Scientist: The target is thymidylate kinase from Straboviridae, possibly just one domain of it, and the binder is a 70-residue minibinder.
Target sequence: MARLILVEGPDNAGKTTFINRIRNIVNVEQLNFPKKTASGRFTIESRNEVAIFETMLEFLPTDKLFVLDRGYISNIVYGELRAMTPEQKDQVQVYREDFSRLIKNHDVYVVALTRNEITGAFEDDLISLSDGGFNKVIKLFEEEYKRFNIPYGKMLEHDENNNVLVATDLAVKLIVDISEEAQRF
Starting binder sequence, the first baseline: RRRRRSLRLVSAELEETEDGTRVILYFLFTGEDGTERRFVVEIFVSNDDDDDDVAEAVAAAALEAKAAAQ

Predicted starting complex, target first:
């Protein structure tokens, strides 16, 4: 039984910043999900990465806490975004089963992050080009969090001048929860 | 002393071929004195292998790395 912090969320949701903060405060070590050399991204058509990662978990010490930056829920979300054939859609359901197996077999604390949608009229074509895909990814993360009854929140907020701020109350709560988890031996 | 001795599979890289997947496994061994040694083991996973076959191949690679650490 491994002890995991799984940090999930769309791009620019504050995952890396949060991981760096907890690594400075608690004794946690980062894991890397297996990746293909050509893309570095998990593909819908291969299960080898999951099988290897599940086996990797069997070799971890049980008295240490590990953090994974993006993994199982991201696989579901980007699989849903990209699946076109019935076989690919079936594979997305297999990834949901994989996540269910992970949380059944291991001590998993999910840091589930979301963010504000990109909003804006035709001020910038780059914003318009990302709206259909990027905002859909945000919604897909939230739907998966709801499906699995995972509390989620926004790590990054915007002030009245549209400056990015870290949500201090959420960050403190998560750090306290993770610190308590790290001391449970 | 046996404190802090461990073998971990810390990452893997995959390269697909027509017949299967070449997998590079990166192990980290930490000795009792905190000394770290890295081991790289390459395995091949056939397209016909299921999840249990993959797990068995990784476990065999871990035993190989553990033997090399001693």
């Amino acid at each position: 039984m491994a002890r995991l912090i799984l940090v999930e969320g769309p791009d620019n949701a504050g995952k890396t910043t949060f991981i760096n903060r907890i690594r400075n405060i608690v004794n946690v070590e980062q894991l890397n999900f297996p990746k293909k050399t050509a893309s570095g991204r998990f593909t819908i058509e291969s299960r080898n990465e999951v099988a290897i990662f599940e086996t990797m978990l069997e070799f971890l010490p049980t008295d240490k806490l590990f953090v994974l930056d993006r993994g199982y829920i991201s696989n579901i979300v980007y699989g849903e975004l990209r699946a076109m054939t019935p076989e690919q859609k079936d594979q997305v359901q297999v990834y949901r089963e994989d996540f269910s197996r992970l949380i059944k077999n291991h001590d998993v604390y999910v840091v589930a992050l979301t963010r504000n949608e990109i909003t804006g009229a035709f001020e910038d074509d780059l914003i318009s080009l990302s709206d259909g895909g990027f905002n859909k990814v945000i919604k897909l993360f939230e739907e998966e969090y709801k499906r699995f009854n995972i509390p989620y929140g926004k790590m990054l907020e915007h002030d009245e001048n549209n400056n990015v701020l870290v949500a201090t109350d959420l960050a403190v709560k998560l750090i306290v929860d993770i610190s308590e988890e790290a001391q449970r031996f | 002393r046996r404190r802090r001795r461990s073998l971990r599979l810390v990452s893997a890289e995959l390269e697909e071929t027509e017949d299967g997947t070449r997998v590079i496994l990166y192990f980290l061994f930490t000795g009792e004195d905190g000394t770290e040694r890295r081991f790289v083991v390459e395995i091949f996973v056939s397209n016909d292998d299921d999840d249990d076959d993959v797990a068995e191949a990784v476990a065999a690679a871990a035993l190989e790395a553990k033997a090399a650490a001693q």
The structures and the binding outcomes we discuss are all computed; none of them is a laboratory measurement. The first candidate carries V10S, on the binder's first strand. Is binding to the target predicted to be enhanced by it?

Colleague: No, it is predicted to be essentially unaltered, so the baseline stays as it is. The binder's V10 only grazes the target's N32 and M56, and S10 keeps no more than a light touch on M56. Serine is smaller and more polar, but a side chain that does so little here probably has little to lose.

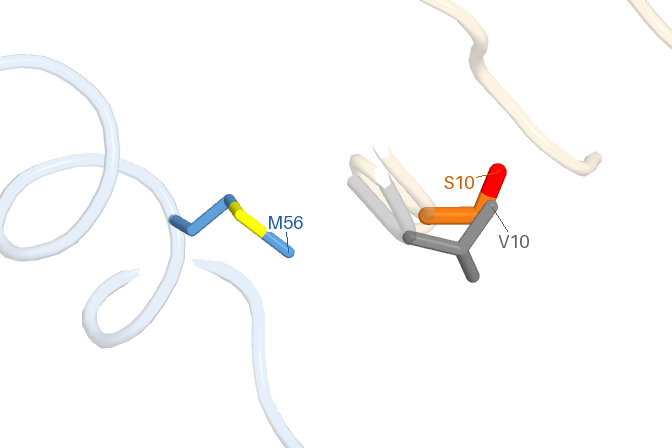
Close-up of V10S, with the old side chain in gray, the new one in orange and the target's M56 in blue. In every panel, a dashed line is a polar contact in that particular model; the text follows the consensus of the predictions, so the two can differ.

Scientist: Next is L7D, near the start of the same strand. Is its predicted effect on affinity positive, negative or null?

Colleague: Negative, by a plain margin, so L7 stays. In the baseline, the binder's L7 lies at the fringe of the interface, just reaching the target's F59. With D7 the model no longer settles on a reliable placement of the binder. Putting a charged acid near a greasy aromatic ring is a plausible cause, though such a slight original contact doesn't fully explain the loss.

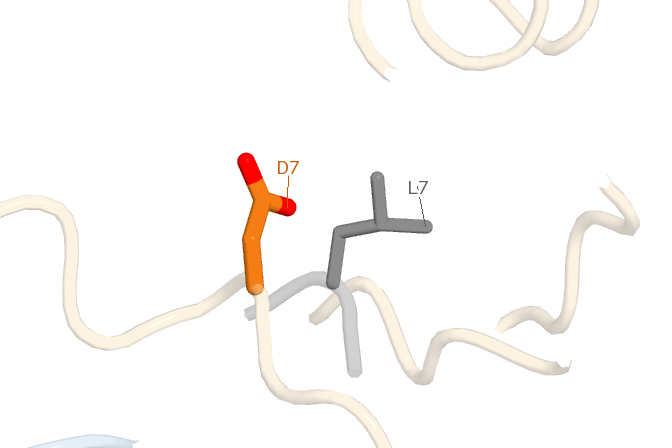
Close-up of L7D, with no target residue close enough to be drawn.

Scientist: The next mutation is E16W, at the far end of strand 1. Is this candidate predicted to be a stronger or weaker binder than the baseline?

Colleague: Weaker, plainly so in the prediction, and E16 is kept. The binder's E16 lies against the target's K36 and forms a salt bridge with it. Tryptophan is large and aromatic but carries no charge, so it cannot replace that bridge, and the modelled pose becomes unreliable. Losing the charge pairing with K36 is the likely reason.

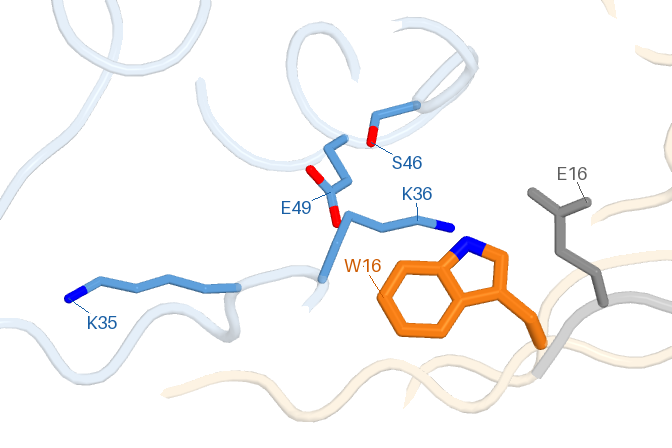
Close-up of E16W, with the target's K35, K36, S46 and E49.

Scientist: R8E reverses a charge in the middle of strand 1. Does the binder attach to the target better than before, according to the prediction?

Colleague: No, it is predicted to attach far less well, and R8 remains. In the baseline, the binder's R8 forms a salt bridge with the target's E29 and rests against P61. E8 would bring a negative charge towards the negative E29, so repulsion probably replaces attraction. The model finds no dependable pose for this candidate.

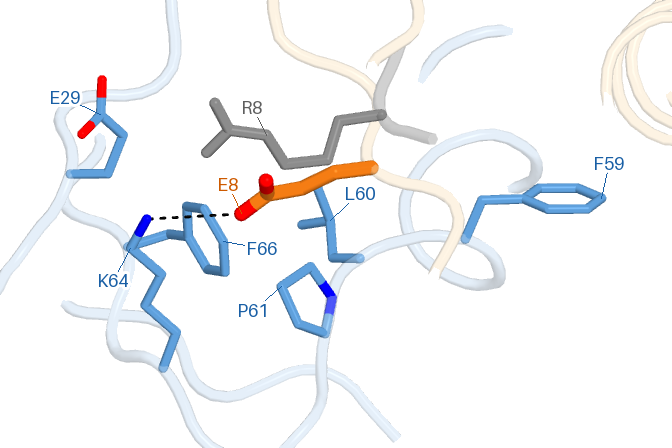
Close-up of R8E, with the target's E29, F59, L60, P61, K64 and F66.

Scientist: Now to the binder's helix, with A62Q. Does the mutation weaken or strengthen the predicted grip on the target?

Colleague: It weakens it, and by a large amount in the prediction, so A62 stays. The binder's A62 is a small, nonpolar residue sitting against the target's F59. Glutamine is longer and polar, which probably suits that aromatic surface poorly. The contact can't be traced further, because the predicted complex loses its well-defined arrangement.

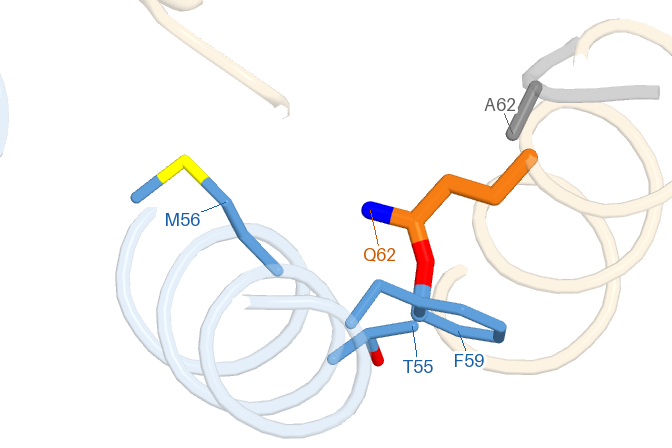
Close-up of A62Q, with the target's T55, M56 and F59.

Scientist: V23F enlarges a nonpolar side chain on strand 2. Is predicted binding enhanced?

Colleague: No, it is strongly diminished in the prediction, and V23 is retained. The binder's V23 packs against the target's I52, one nonpolar side chain against another. Phenylalanine is nonpolar too, so greasiness alone isn't the issue; its extra bulk may be too much for this spot. The model gives no trustworthy pose in which to check that.

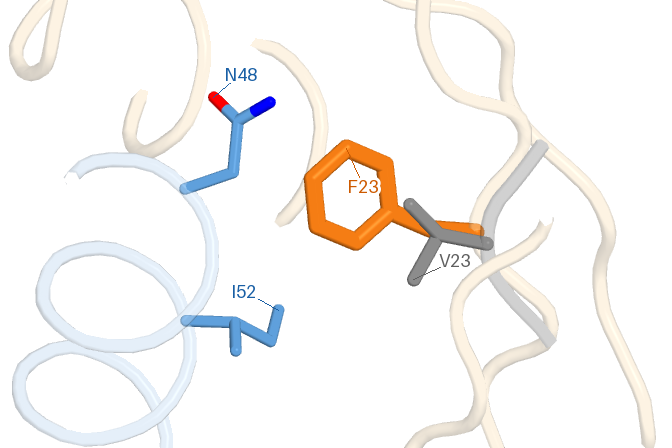
Close-up of V23F, with the target's N48 and I52.

Scientist: A12R puts a long, charged side chain on strand 1. Is the predicted effect on affinity positive, negative or null?

Colleague: Negative, and large, so the baseline keeps A12. That alanine sits against the target's P34, while its backbone hydrogen-bonds with the backbone of the target's K35. Arginine brings both bulk and a positive charge to a place occupied by a small nonpolar residue, and that mismatch probably disturbs the fit. The predicted placement is no longer reliable.

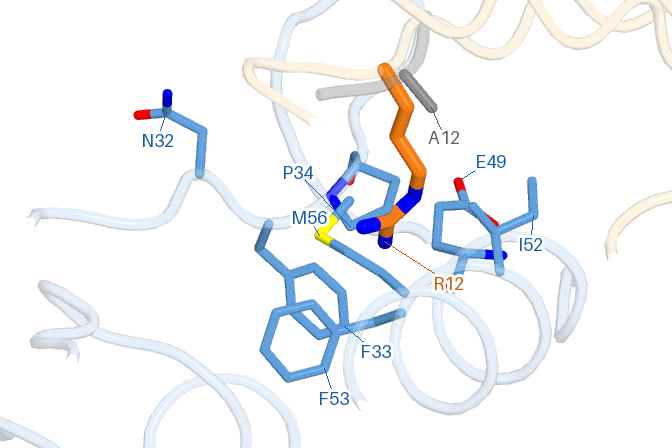
Close-up of A12R, with the variant laid onto the earlier design's pose and the target's N32, F33, P34, E49, I52, F53 and M56.

Scientist: L14Y is two residues further along that strand. Is the candidate a stronger or weaker predicted binder than the baseline?

Colleague: Much weaker in the prediction, so L14 stays. It is one of the busiest residues in the baseline: its side chain packs among the target's P34, K36, N48, E49 and I52, and its backbone hydrogen-bonds with K35 and T37. Tyrosine is bulkier and has a polar hydroxyl, and probably doesn't fit where leucine does. No convincing pose survives in the model.

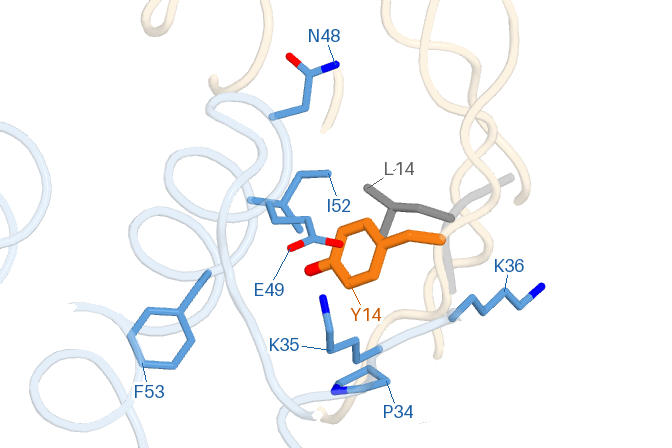
Close-up of L14Y, with the target's P34, K35, K36, N48, E49, I52 and F53.

Scientist: Back to position 8, this time with R8Y. Does the binder attach better than before in the prediction?

Colleague: Yes, it is predicted to attach better, by a plain margin, and R8Y joins the baseline. The binder gives up R8's salt bridge with the target's E29, but Y8 now packs against L60, P61, K64 and F66. A broad aromatic side chain probably suits this largely nonpolar patch better than a charged one.

Other contacts move as well. The binder's V10 now packs on the target's L31 and gains a backbone hydrogen bond with N32. On the debit side, the salt bridge between the binder's D51 and the target's R47 disappears, and the binder's E36 comes near the like-charged E29.

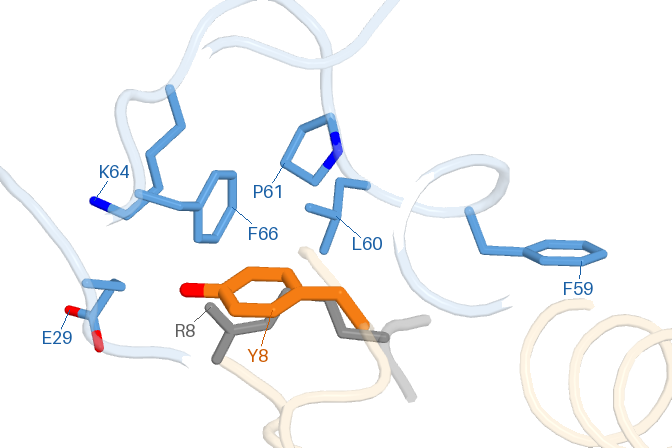
Close-up of R8Y, with the target's E29, F59, L60, P61, K64 and F66.

Scientist: With Y8 in place, T21Y changes a residue on strand 2. Does it weaken or strengthen the predicted grip?

Colleague: Neither; the grip is predicted to be about the same, and T21 stays in the baseline. The binder's T21 makes only marginal contact with the target's N48, whereas Y21 packs on K36. The binder's D51 also regains its salt bridge with the target's R47, but E16 loses its own with K36. These gains and losses may roughly cancel.

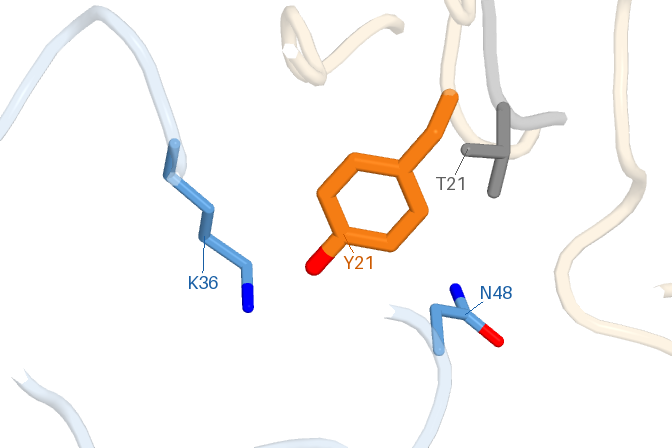
Close-up of T21Y, with the target's K36 and N48.

Scientist: R4S removes a positive charge from the loop ahead of strand 1. Is predicted binding enhanced?

Colleague: No, it is essentially unaltered in the prediction, and R4 is kept. In the baseline, the binder's R4 forms a salt bridge with the target's D63; S4 has no lasting contact with the target. Since losing the bridge costs so little, it probably contributes little to the predicted binding.

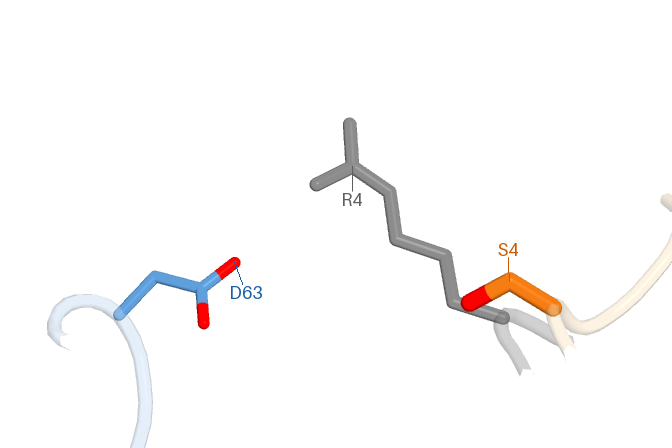
Close-up of R4S, with the target's D63.

Scientist: E36H, on strand 3, replaces the acid that sits near the target's E29. Is its predicted effect positive, negative or null?

Colleague: Null, with predicted affinity about level, so E36 stays. The binder's E36 and the target's E29 are both negative, and histidine removes that unfavorable pairing. It makes no steady contact of its own, however. The repulsion was probably too weak for its removal to matter.

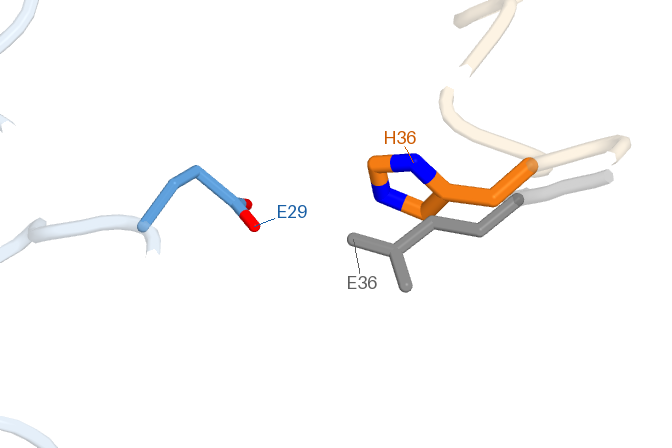
Close-up of E36H, with the target's E29.

Scientist: Position 21 again, now with T21E. Is this candidate predicted to bind more strongly or more weakly than the baseline?

Colleague: More strongly, by a plain margin in the prediction, and T21E is carried forward alongside R8Y. Where T21 only brushed the target's N48, E21 forms a salt bridge with K36 and a hydrogen bond to N48. It also sits near the target's E49, a like charge that should count against it. The attraction to K36 probably outweighs that, and it is something the uncharged Y21 couldn't offer.

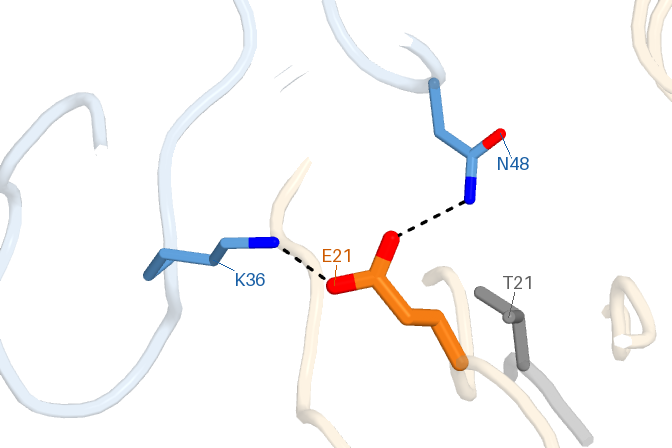
Close-up of T21E, with the target's K36 and N48.

Scientist: V58Y places a large aromatic residue on the helix. Does the binder attach better than before in the prediction?

Colleague: No, it is predicted to attach far less well, and V58 remains. The binder's V58 packs on the target's I52 and T55. Y58 packs on N48 and I52 instead, and the whole binder shifts in the model. L7 then packs on the target's F59, and the binder's K66 forms a salt bridge with the target's E58.

Those gains come with losses on strand 1: Y8 leaves F66, A12 leaves P34, and V10 loses its backbone hydrogen bond with N32. Tyrosine is probably too large to fit here without displacing the binder.

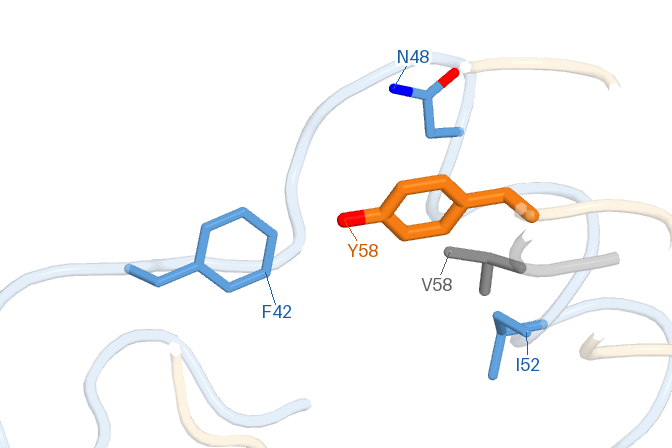
Close-up of V58Y, with the old binder laid onto the new pose and the target's F42, N48 and I52.

Scientist: A59D is the next residue along the helix. Does it weaken or strengthen the predicted grip?

Colleague: It weakens it greatly in the prediction, so A59 stays. The binder's A59 is a small nonpolar residue packed on the target's F59. Aspartate puts a negative charge beside that ring, probably a poor exchange for a nonpolar contact. The model can't place this candidate with any certainty.

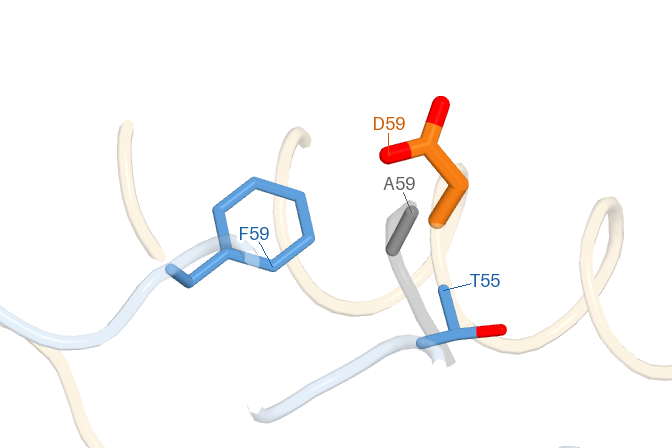
Close-up of A59D, with the target's T55 and F59.

Scientist: A62Y returns to a helix position already tried with glutamine. Is predicted binding enhanced?

Colleague: Yes, plainly enhanced in the prediction, and A62Y joins R8Y and T21E in the baseline. Both A62 and Y62 pack on the target's F59, but tyrosine offers a much larger, aromatic surface. That probably makes for a fuller contact, where glutamine brought length without aromatic character. The binder's Y8 also gains packing against the target's E29.

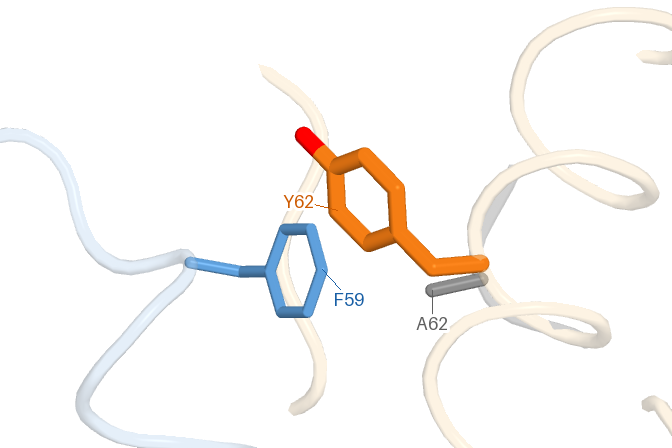
Close-up of A62Y, with the target's F59.

Scientist: L14V trims the leucine on strand 1. Is the predicted effect on affinity positive, negative or null?

Colleague: Negative, by a plain margin in the prediction, so L14 is kept. V14 retains the backbone hydrogen bonds with the target's K35 and T37, but its side chain packs only on E49. Leucine's packing on P34, N48 and I52 is gone. Valine is smaller, and probably too short to fill the space.

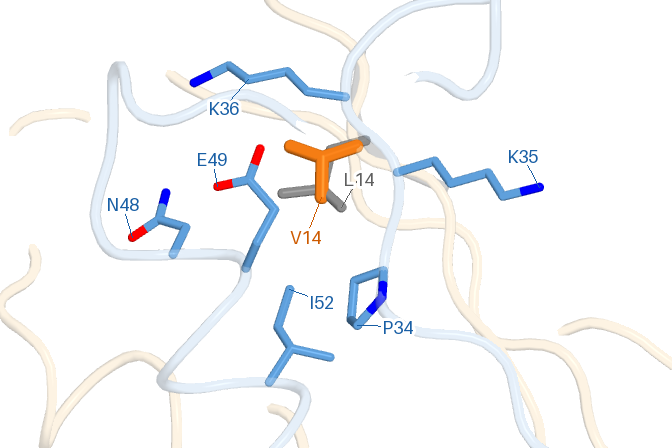
Close-up of L14V, with the target's P34, K35, K36, N48, E49 and I52.

Scientist: Y8P tests the tyrosine on strand 1. Is the candidate a stronger or weaker predicted binder than the baseline?

Colleague: Far weaker in the prediction, so Y8 stays. The tyrosine packs on the target's E29, L60, P61 and F66, while P8 reaches only F66. The binder's V10 also loses its packing on L31, although E36 no longer sits close to the like-charged E29. Proline is smaller and lacks the aromatic ring, which probably accounts for much of the lost contact.

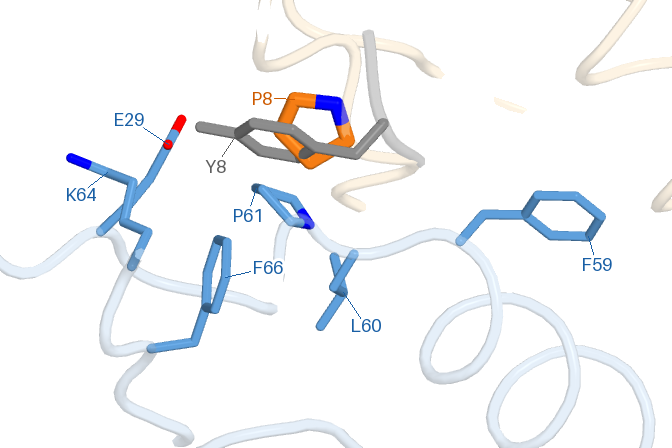
Close-up of Y8P, with the target's E29, F59, L60, P61, K64 and F66.

Scientist: Which design is the best overall, and how does it compare with the start?

Colleague: It is the baseline carrying R8Y, T21E and A62Y, predicted to bind far better than the starting design.
Best binder sequence: RRRRRSLYLVSAELEETEDGERVILYFLFTGEDGTERRFVVEIFVSNDDDDDDVAEAVAAAYLEAKAAAQ

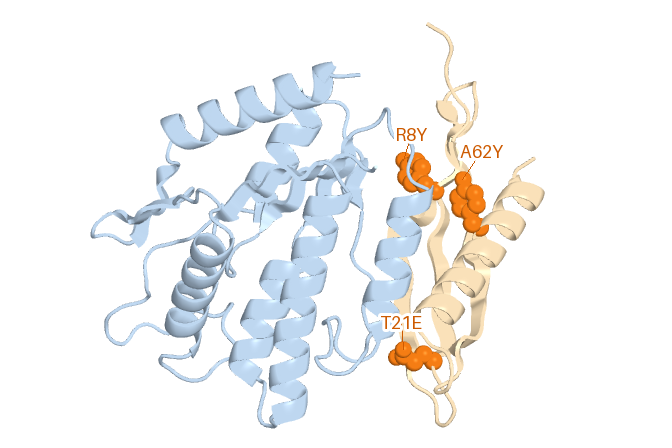
The whole final complex, with the target in pale blue, the binder in pale orange and the side chains that differ from the start as orange spheres.

Scientist: What does this target want from a binder?

Colleague: The predictions favor a first strand that pairs with the target's backbone around K35 and T37 and carries well-fitted side chains. Position 14 wants leucine: valine packs too little, and tyrosine fares worse still. Position 12 favors a small nonpolar residue beside P34 over a long charged one. At position 8, an aromatic side chain suits the patch around L60, P61 and F66. Arginine is serviceable there, but glutamate and proline are poor choices.

The target's K36 rewards negative charge. Glutamate at position 21 is favored over threonine or tyrosine, and glutamate at 16 over tryptophan. On strand 2, compact valine at 23 suits I52 better than phenylalanine.

Along the helix, the predictions favor valine at 58 and a small nonpolar residue at 59. At 62, tyrosine against the target's F59 is better than alanine, and glutamine is worse than either. Large residues are therefore welcome in some places and harmful in others, even on the same helix.

The single changes tried at R4 and E36 make little difference. V10S is also neutral, but it was tried before R8Y gave V10 more contacts, so that tolerance may not carry over. L9 and V54 pack on M56 and A51, but neither was varied, so their importance remains open. Above all, the predictions advise against placing acids near E29 or F59, and against adding bulk where a compact side chain already fits.